Q: The target is a GGDEF domain-containing protein from a Nitrosopumilaceae archaeon: MILFKLNFHKNYSDAGIDDKLISEFLTFSVSAFPPSSNFFRVNDNSIAIILAEKLLRDVLPTVKGICDQVGVKKVWLDGMVEDFNINCGLVQFPEMGDKSGELLEKVTKAMSKAVETGPNTSALYESLQL

The starting binder is a nanobody, numbered sequentially: QVQLVESGGGLVRPGGSLRLSCAASGSTSGIDSIGWYRQAPGKQRELVARITSDGTTKYADSVKGRFTISRDNAKNAVYLQMNSLKPEDTAVYYCNALVFSEGFNAYWGQGTQVTVSS

Here is the predicted structure of the unmutated complex.
């Protein structure tokens, strides 16, 4: 499971900005994932992706590429949003969990670790091997 | 569920024109946008053009002024008019739909080959 969090500041009061930004982000990113991928909106600014039969280490370069490209593209929604950036968490199914709630909790922890690193970053959920 | 069927691909000489069609069927009421992507041999699949349900369009820089995306709501169809075709436009062209259903789902067609060669 991959969880993208879309971070931004609105320049305008528009109730549909979150939906429009998600649409623009997916227009940009959807072709980077296999056609069999399942996409889910988790909340107003987060999208989960489930990839069948993929190892997360093989998907990491794709996710990093998306984060880097967001960092290069300066204008989103024709300037209706500012400081657009993303953070991403990744969790391997079934090795890291087999329940939707458990996977979502773990991928959210990984995403939060990416947030601590800075904008346009990603992190794998690591089992406790500290 | 949404099914997408592409048509209109073929062989054309440089400077020629083609019109691609994408017919959507199934649960089409939730479609947020339909777009065209292309994949040349050894390349990643890239955005060509996209049209939203409200008629807003977006184009890749490489096709602006040459390609036009349009829609026919009565037929649940989206069209890509490709003019002034170049050898660099040679690719498999894929239709993609982004659909609202408690979130976003992405659907792909099987693709149609476009070959631009002298």

A: All structures and outcomes here are computed predictions, not measurements, and real binding may differ.

Q: Is L98F+S101G+A106V an improvement over the starting binder?

A: Yes, a predicted improvement, and it becomes the working design. All three mutations lie in CDR3. Where L98 rests only on target L26, the phenylalanine ring also covers S23, T27 and V30 along the same helix. V106 keeps target F39 and adds V30, while position 101 makes no lasting contact either way. Burying more nonpolar surface probably helps, though no mutation can be credited alone.

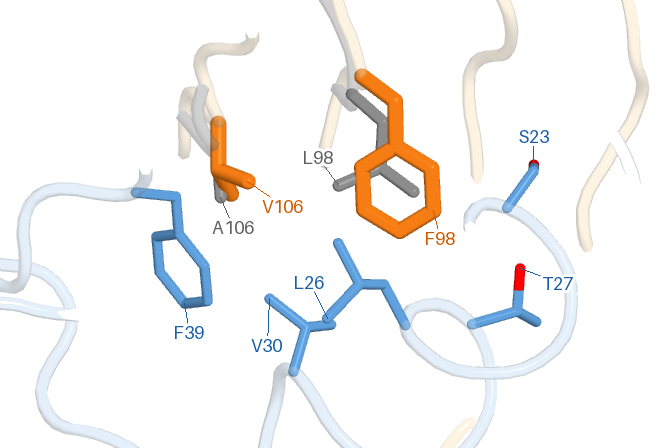
Binder mutations L98F and A106V beside target S23, L26, T27, V30 and F39, with old side chains gray, new ones orange and target residues blue. Only one of the repeated predictions is pictured each time, with dashes for its possible hydrogen bonds; a bond that most other predictions lack is treated as absent in the text.

Q: What verdict would you give F98E+F100R+N105R?

A: Very unfavourable; predicted binding falls sharply, and the mutant cannot be placed reliably on the target. Charges replace the CDR3 rings that cover target L26 and V30 (F98) and D19 and I22 (F100), while N105 only grazes target F39. Charged groups are costly to bury, a likely reason for the loss.

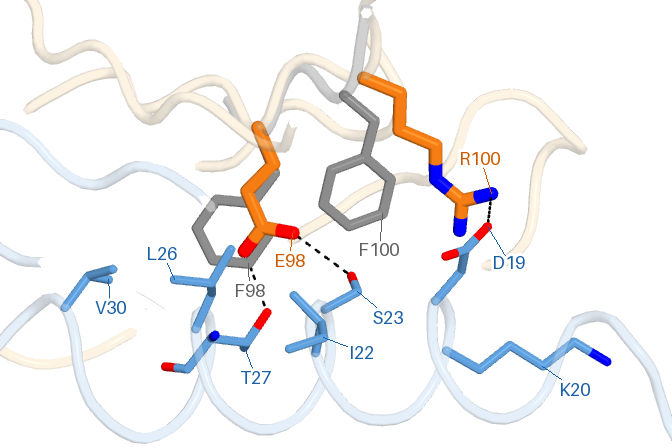
F98E and F100R with target D19, K20, I22, S23, L26, T27 and V30.

Q: Would F98T bind weaker than the working design, or stronger?

A: Weaker, the prediction says. Threonine retains target L26 but gives up S23, T27 and V30, and a new contact between binder N105 and target F40 does not compensate. This lone mutation suggests that position 98 needs the ring's reach.

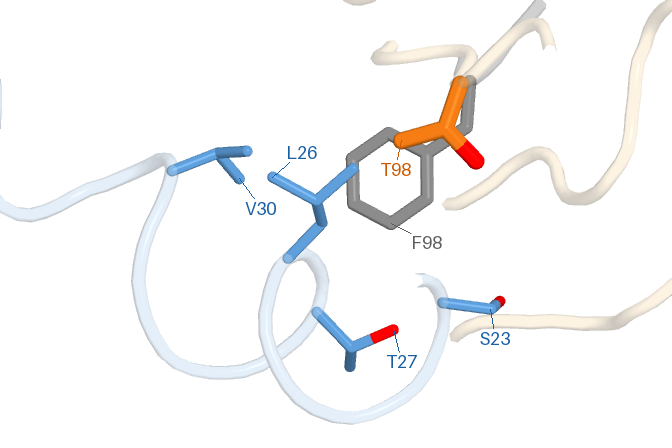
F98T with target S23, L26, T27 and V30.

Q: Does N96T+F104Y leave affinity intact?

A: No, predicted affinity drops. At the base of CDR3, position 96 loses only a faint touch on target V30. F104, further along the loop, sits among target L26, F39 and I47, whereas tyrosine leaves the latter two and lies against I22 and L26. Its hydroxyl may suit that hydrophobic site poorly, although N96T could contribute.

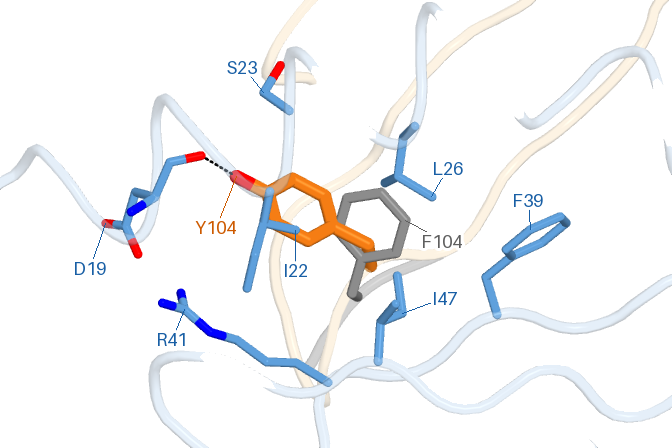
F104Y with target D19, I22, S23, L26, F39, R41 and I47.

Q: How would you characterise the impact of D32L+K58S+F98I on the bound state?

A: The modelled bound state is destabilised. In CDR1, L32 trades a hydrogen bond to target S23 for packing on D19 and S23, though binder S33 now bonds to S23. In CDR2, K58S removes a salt bridge to target E24, and in CDR3, I98 falls short of target V30. Any of these losses could matter.

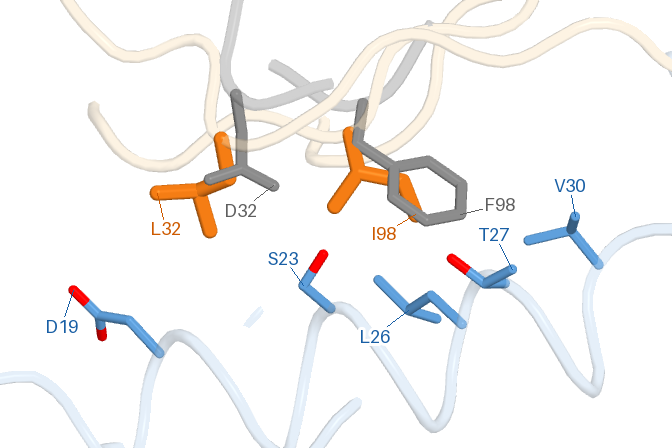
F98I and D32L with target D19, S23, L26, T27 and V30.

Q: Should S33Y+R50K+F104I be avoided?

A: Yes, expected binding drops steeply. Y33 leans more fully on target S23, and K50 in CDR2 preserves arginine's hydrogen bond and packing with target T27. I104 exchanges target I47 for R41, while binder F98 and F100 lose target S23 and I22, respectively. The bulky tyrosine may crowd those rings, or isoleucine may fit its site badly.

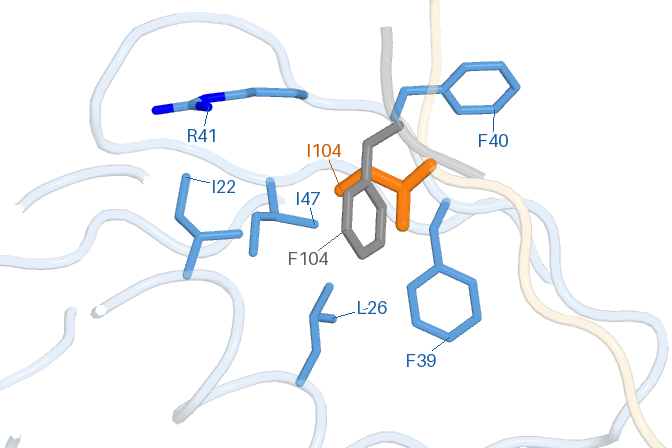
F104I with target I22, L26, F39, F40, R41 and I47.

Q: Does S33R+F104K improve on the working design?

A: No, it is predicted to be a big step backward, with no dependable binding arrangement. S33 only brushes target S23, but F104 occupies the site formed by target L26, F39 and I47. Lysine would bring a positive charge to those nonpolar side chains, near target R41, which seems the likelier problem.

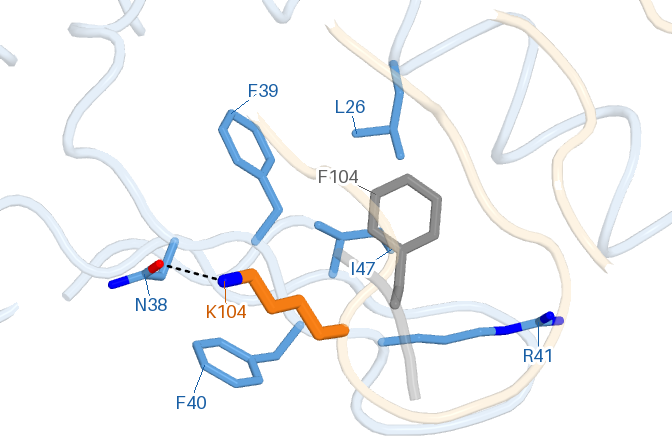
F104K with target L26, N38, F39, F40, R41 and I47.

Q: What is your verdict on F104L?

A: Favourable; predicted binding goes up, and this becomes the working design. Leucine meets the same target L26, F39 and I47 as phenylalanine, and binder V106 even loses target V30, so the contacts alone don't explain the gain. A smaller, flexible hydrophobic side chain may simply settle in more comfortably.

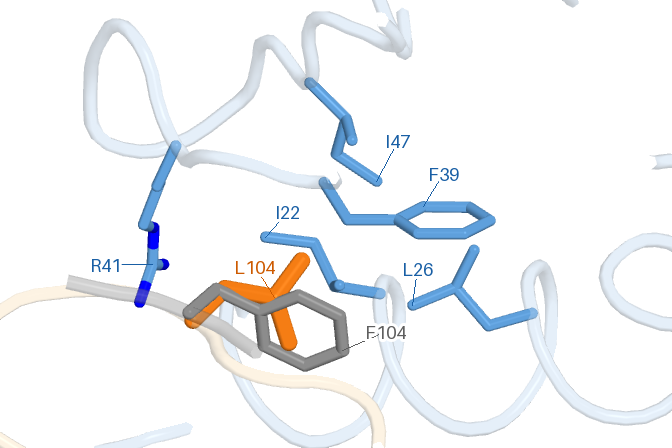
F104L with target I22, L26, F39, R41 and I47.

Q: Would D32E+V106P bind weaker or stronger?

A: Much weaker by prediction, and no trustworthy complex emerges. The mutations affect D32's hydrogen bond to target S23 and V106's packing on target F39. Glutamate keeps the charge, whereas proline restricts the backbone and removes its amide hydrogen, so it could distort CDR3.

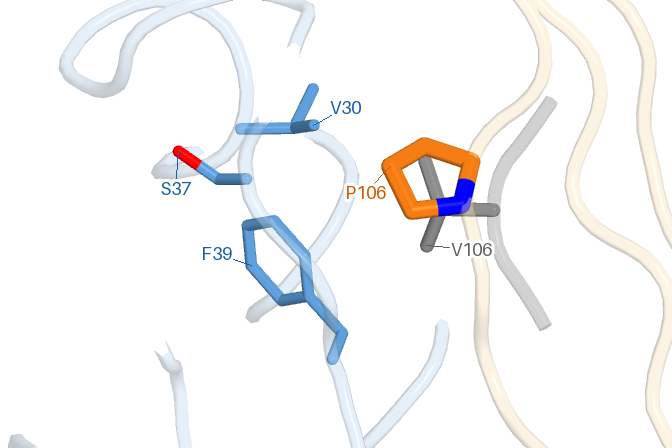
V106P with target V30, S37 and F39.

Q: Is affinity preserved with D32H+F100H+L104W?

A: No, computed affinity falls a long way. H32 still hydrogen-bonds to target S23, but the more polar H100 lets go of target D19, I22 and S23. W104 spreads onto those residues and R41, keeping L26 but abandoning F39 and I47. Tryptophan may be too large for leucine's site, and its broader contact does not rescue this mutant.

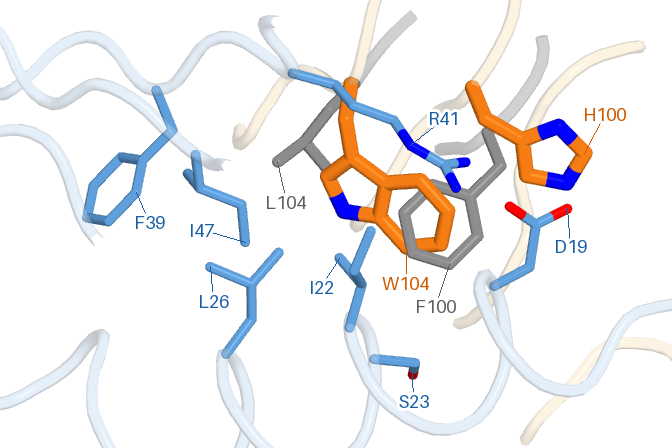
L104W and F100H with target D19, I22, S23, L26, F39, R41 and I47.

Q: What does F100V+L104N+V106I do to the bound state?

A: It is strongly destabilised in the prediction, leaving no reliable placement. Valine shortens the side chain covering target D19, I22 and S23, and isoleucine enlarges the one on target F39. Asparagine is the main suspect, since it is about leucine's size but offers a polar amide to target L26, F39 and I47.

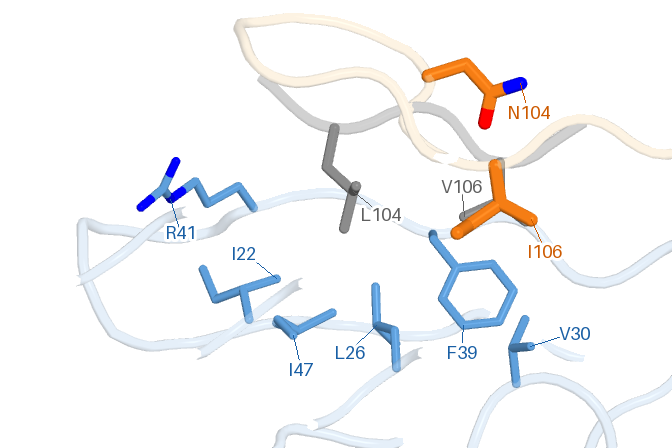
L104N and V106I, laid onto the earlier design's pose, with target I22, L26, V30, F39, R41 and I47.

Q: Is F98L+G103T+L104F one to avoid?

A: Yes, predicted binding drops. Back as leucine, position 98 holds only target L26. F104 gains target F40 and R41 but loses I47, and T103 lacks glycine's light touch on R41. The result agrees with the earlier preference for phenylalanine at 98 and leucine at 104, without separating their effects.

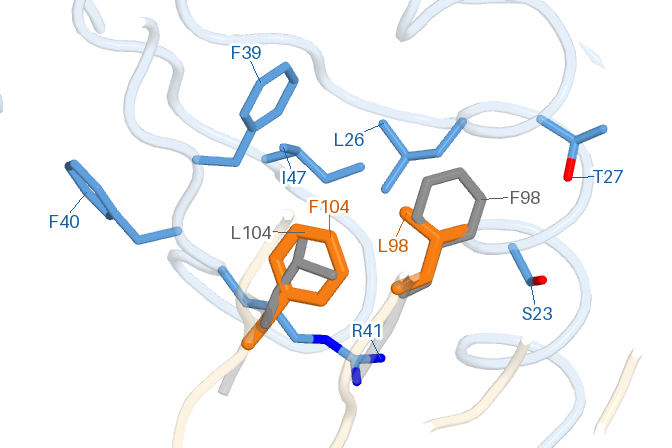
L104F and F98L with target S23, L26, T27, F39, F40, R41 and I47.

Q: Is F100I+G103Y an improvement over the working design?

A: Yes, it is expected to bind better and is carried forward. I100 covers target D19, I22 and S23 just as phenylalanine does, and Y103, like glycine, only skims target R41. The new feature is a hydrogen bond from the backbone of binder G101 to R41. The pair may reshape the CDR3 tip to allow it, but either mutation could be responsible.

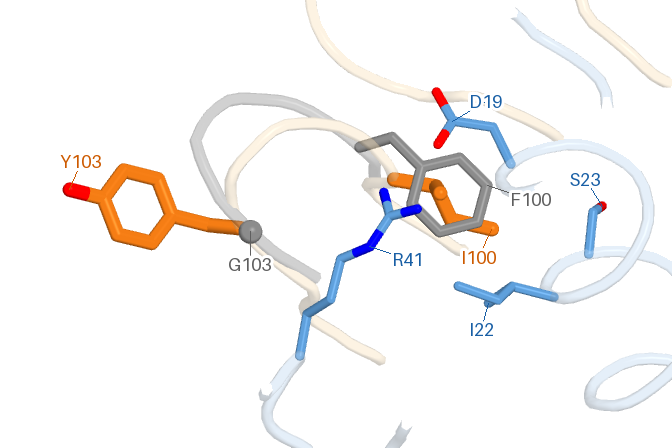
F100I and G103Y with target D19, I22, S23 and R41.

Q: How would you judge E102G+L104Q?

A: Very unfavourable; modelled binding goes far down. G102 loses a marginal contact with target R41. L104 nestles against target L26, F39, F40, R41 and I47, but glutamine merely grazes N38, F39 and F40. Binder N105 gains hydrogen bonds to the backbone of target F39 and R41, while binder D32 and G101 lose theirs. The loop appears to shift once its hydrophobic anchor is gone.

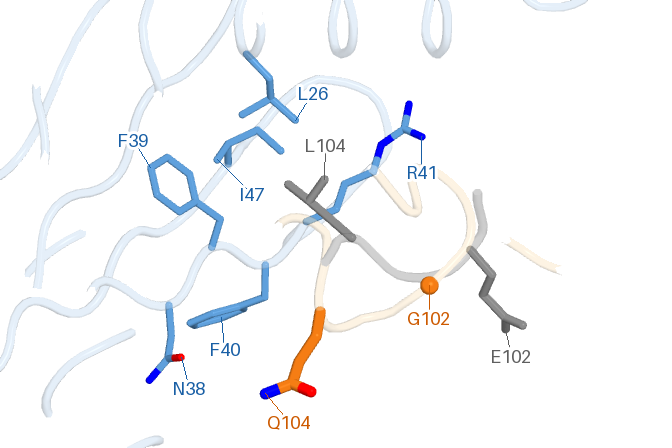
L104Q and E102G with target L26, N38, F39, F40, R41 and I47.

Q: Would D32E bind weaker than the working design, or stronger?

A: Probably neither; the predictions are roughly equal, so D32 stays. The longer acid still hydrogen-bonds to target S23. That tolerance points to proline as the likely problem in D32E+V106P, although the surrounding design differs.

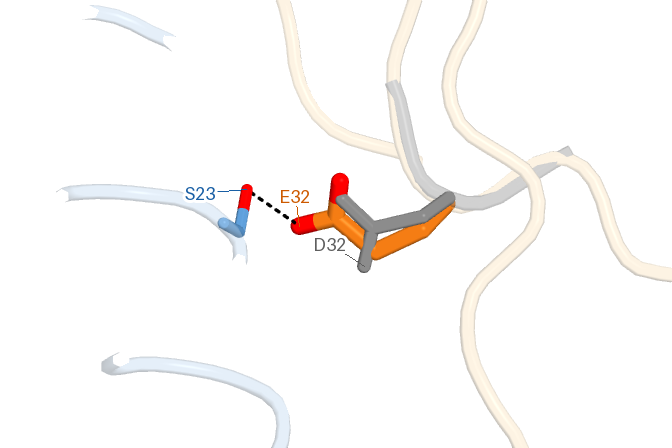
D32E with target S23.

Q: Does L104R leave affinity intact?

A: No, predicted affinity drops heavily. Arginine leaves target L26, F39, R41 and I47, keeping F40 and hydrogen-bonding to N38. Binder Y103 and N105 form backbone bonds with the target strand, but binder D32 and G101 lose their hydrogen bonds. As the only mutation, it is the clearest sign that new polar contacts do not make up for leucine's packing.

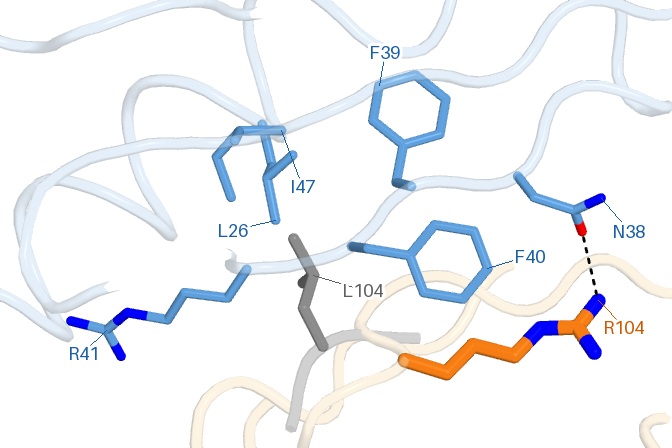
L104R with target L26, N38, F39, F40, R41 and I47.

Q: How does R50G+I100Y+L104I affect the bound state?

A: The computed bound state is greatly destabilised. G50 gives up packing on target T27, and Y100 moves off target D19 and I22 to lie on S23 and L26. I104 gains a backbone bond with target F39 but misses I47, as in the earlier isoleucine mutant. Binder G101 also loses its bond to target R41. A salt bridge from binder K58 to target E24 does not offset these changes, whose separate costs are unknown.

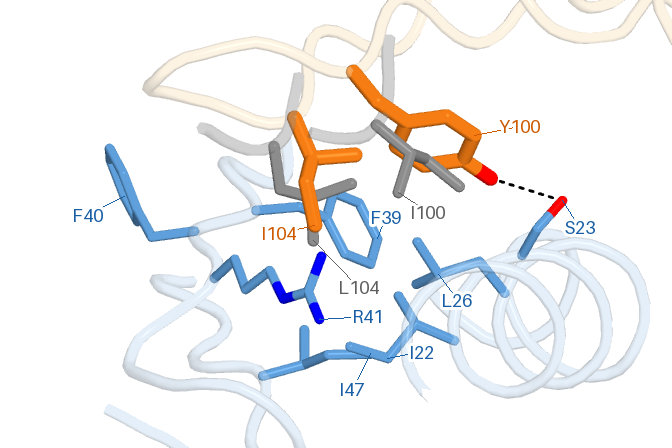
L104I and I100Y with target I22, S23, L26, F39, F40, R41 and I47.

Q: Which design comes out best overall?

A: The one carrying L98F+F100I+S101G+G103Y+F104L+A106V, all in CDR3. It has a confidently modelled interface and is predicted to bind far better than the start: QVQLVESGGGLVRPGGSLRLSCAASGSTSGIDSIGWYRQAPGKQRELVARITSDGTTKYADSVKGRFTISRDNAKNAVYLQMNSLKPEDTAVYYCNAFVIGEYLNVYWGQGTQVTVSS

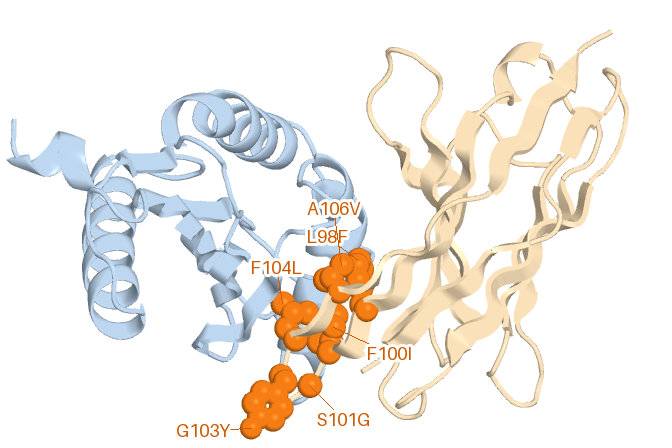
The final complex, with the target pale blue, the binder pale orange and side chains that differ from the start as orange spheres.

Q: What does this target want from a binder?

A: The predictions favour hydrophobic side chains of the right shape along its helix and neighbouring strands. Binder position 98 does best with phenylalanine spanning target L26, T27 and V30. Position 104 does best with leucine, which reaches target L26, F39 and I47. Isoleucine at 100 suits the surface around target I22, and valine at 106 rests on target F39.

Around that core, an acid at binder position 32 hydrogen-bonds to target S23, and the backbone of binder G101 bonds to target R41. Binder L47 and R50 pack on target T27, while framework Y37, R45 and W108 cover the region of target V30, S31 and P35. Those framework residues are never varied, so their importance is inferred from contacts alone.

The predictions argue against smaller or charged residues at 98, polar, charged or oversized ones at 104, and probably proline at 106. They also warn against trading the hydrophobic fit at 104 for extra hydrogen bonds.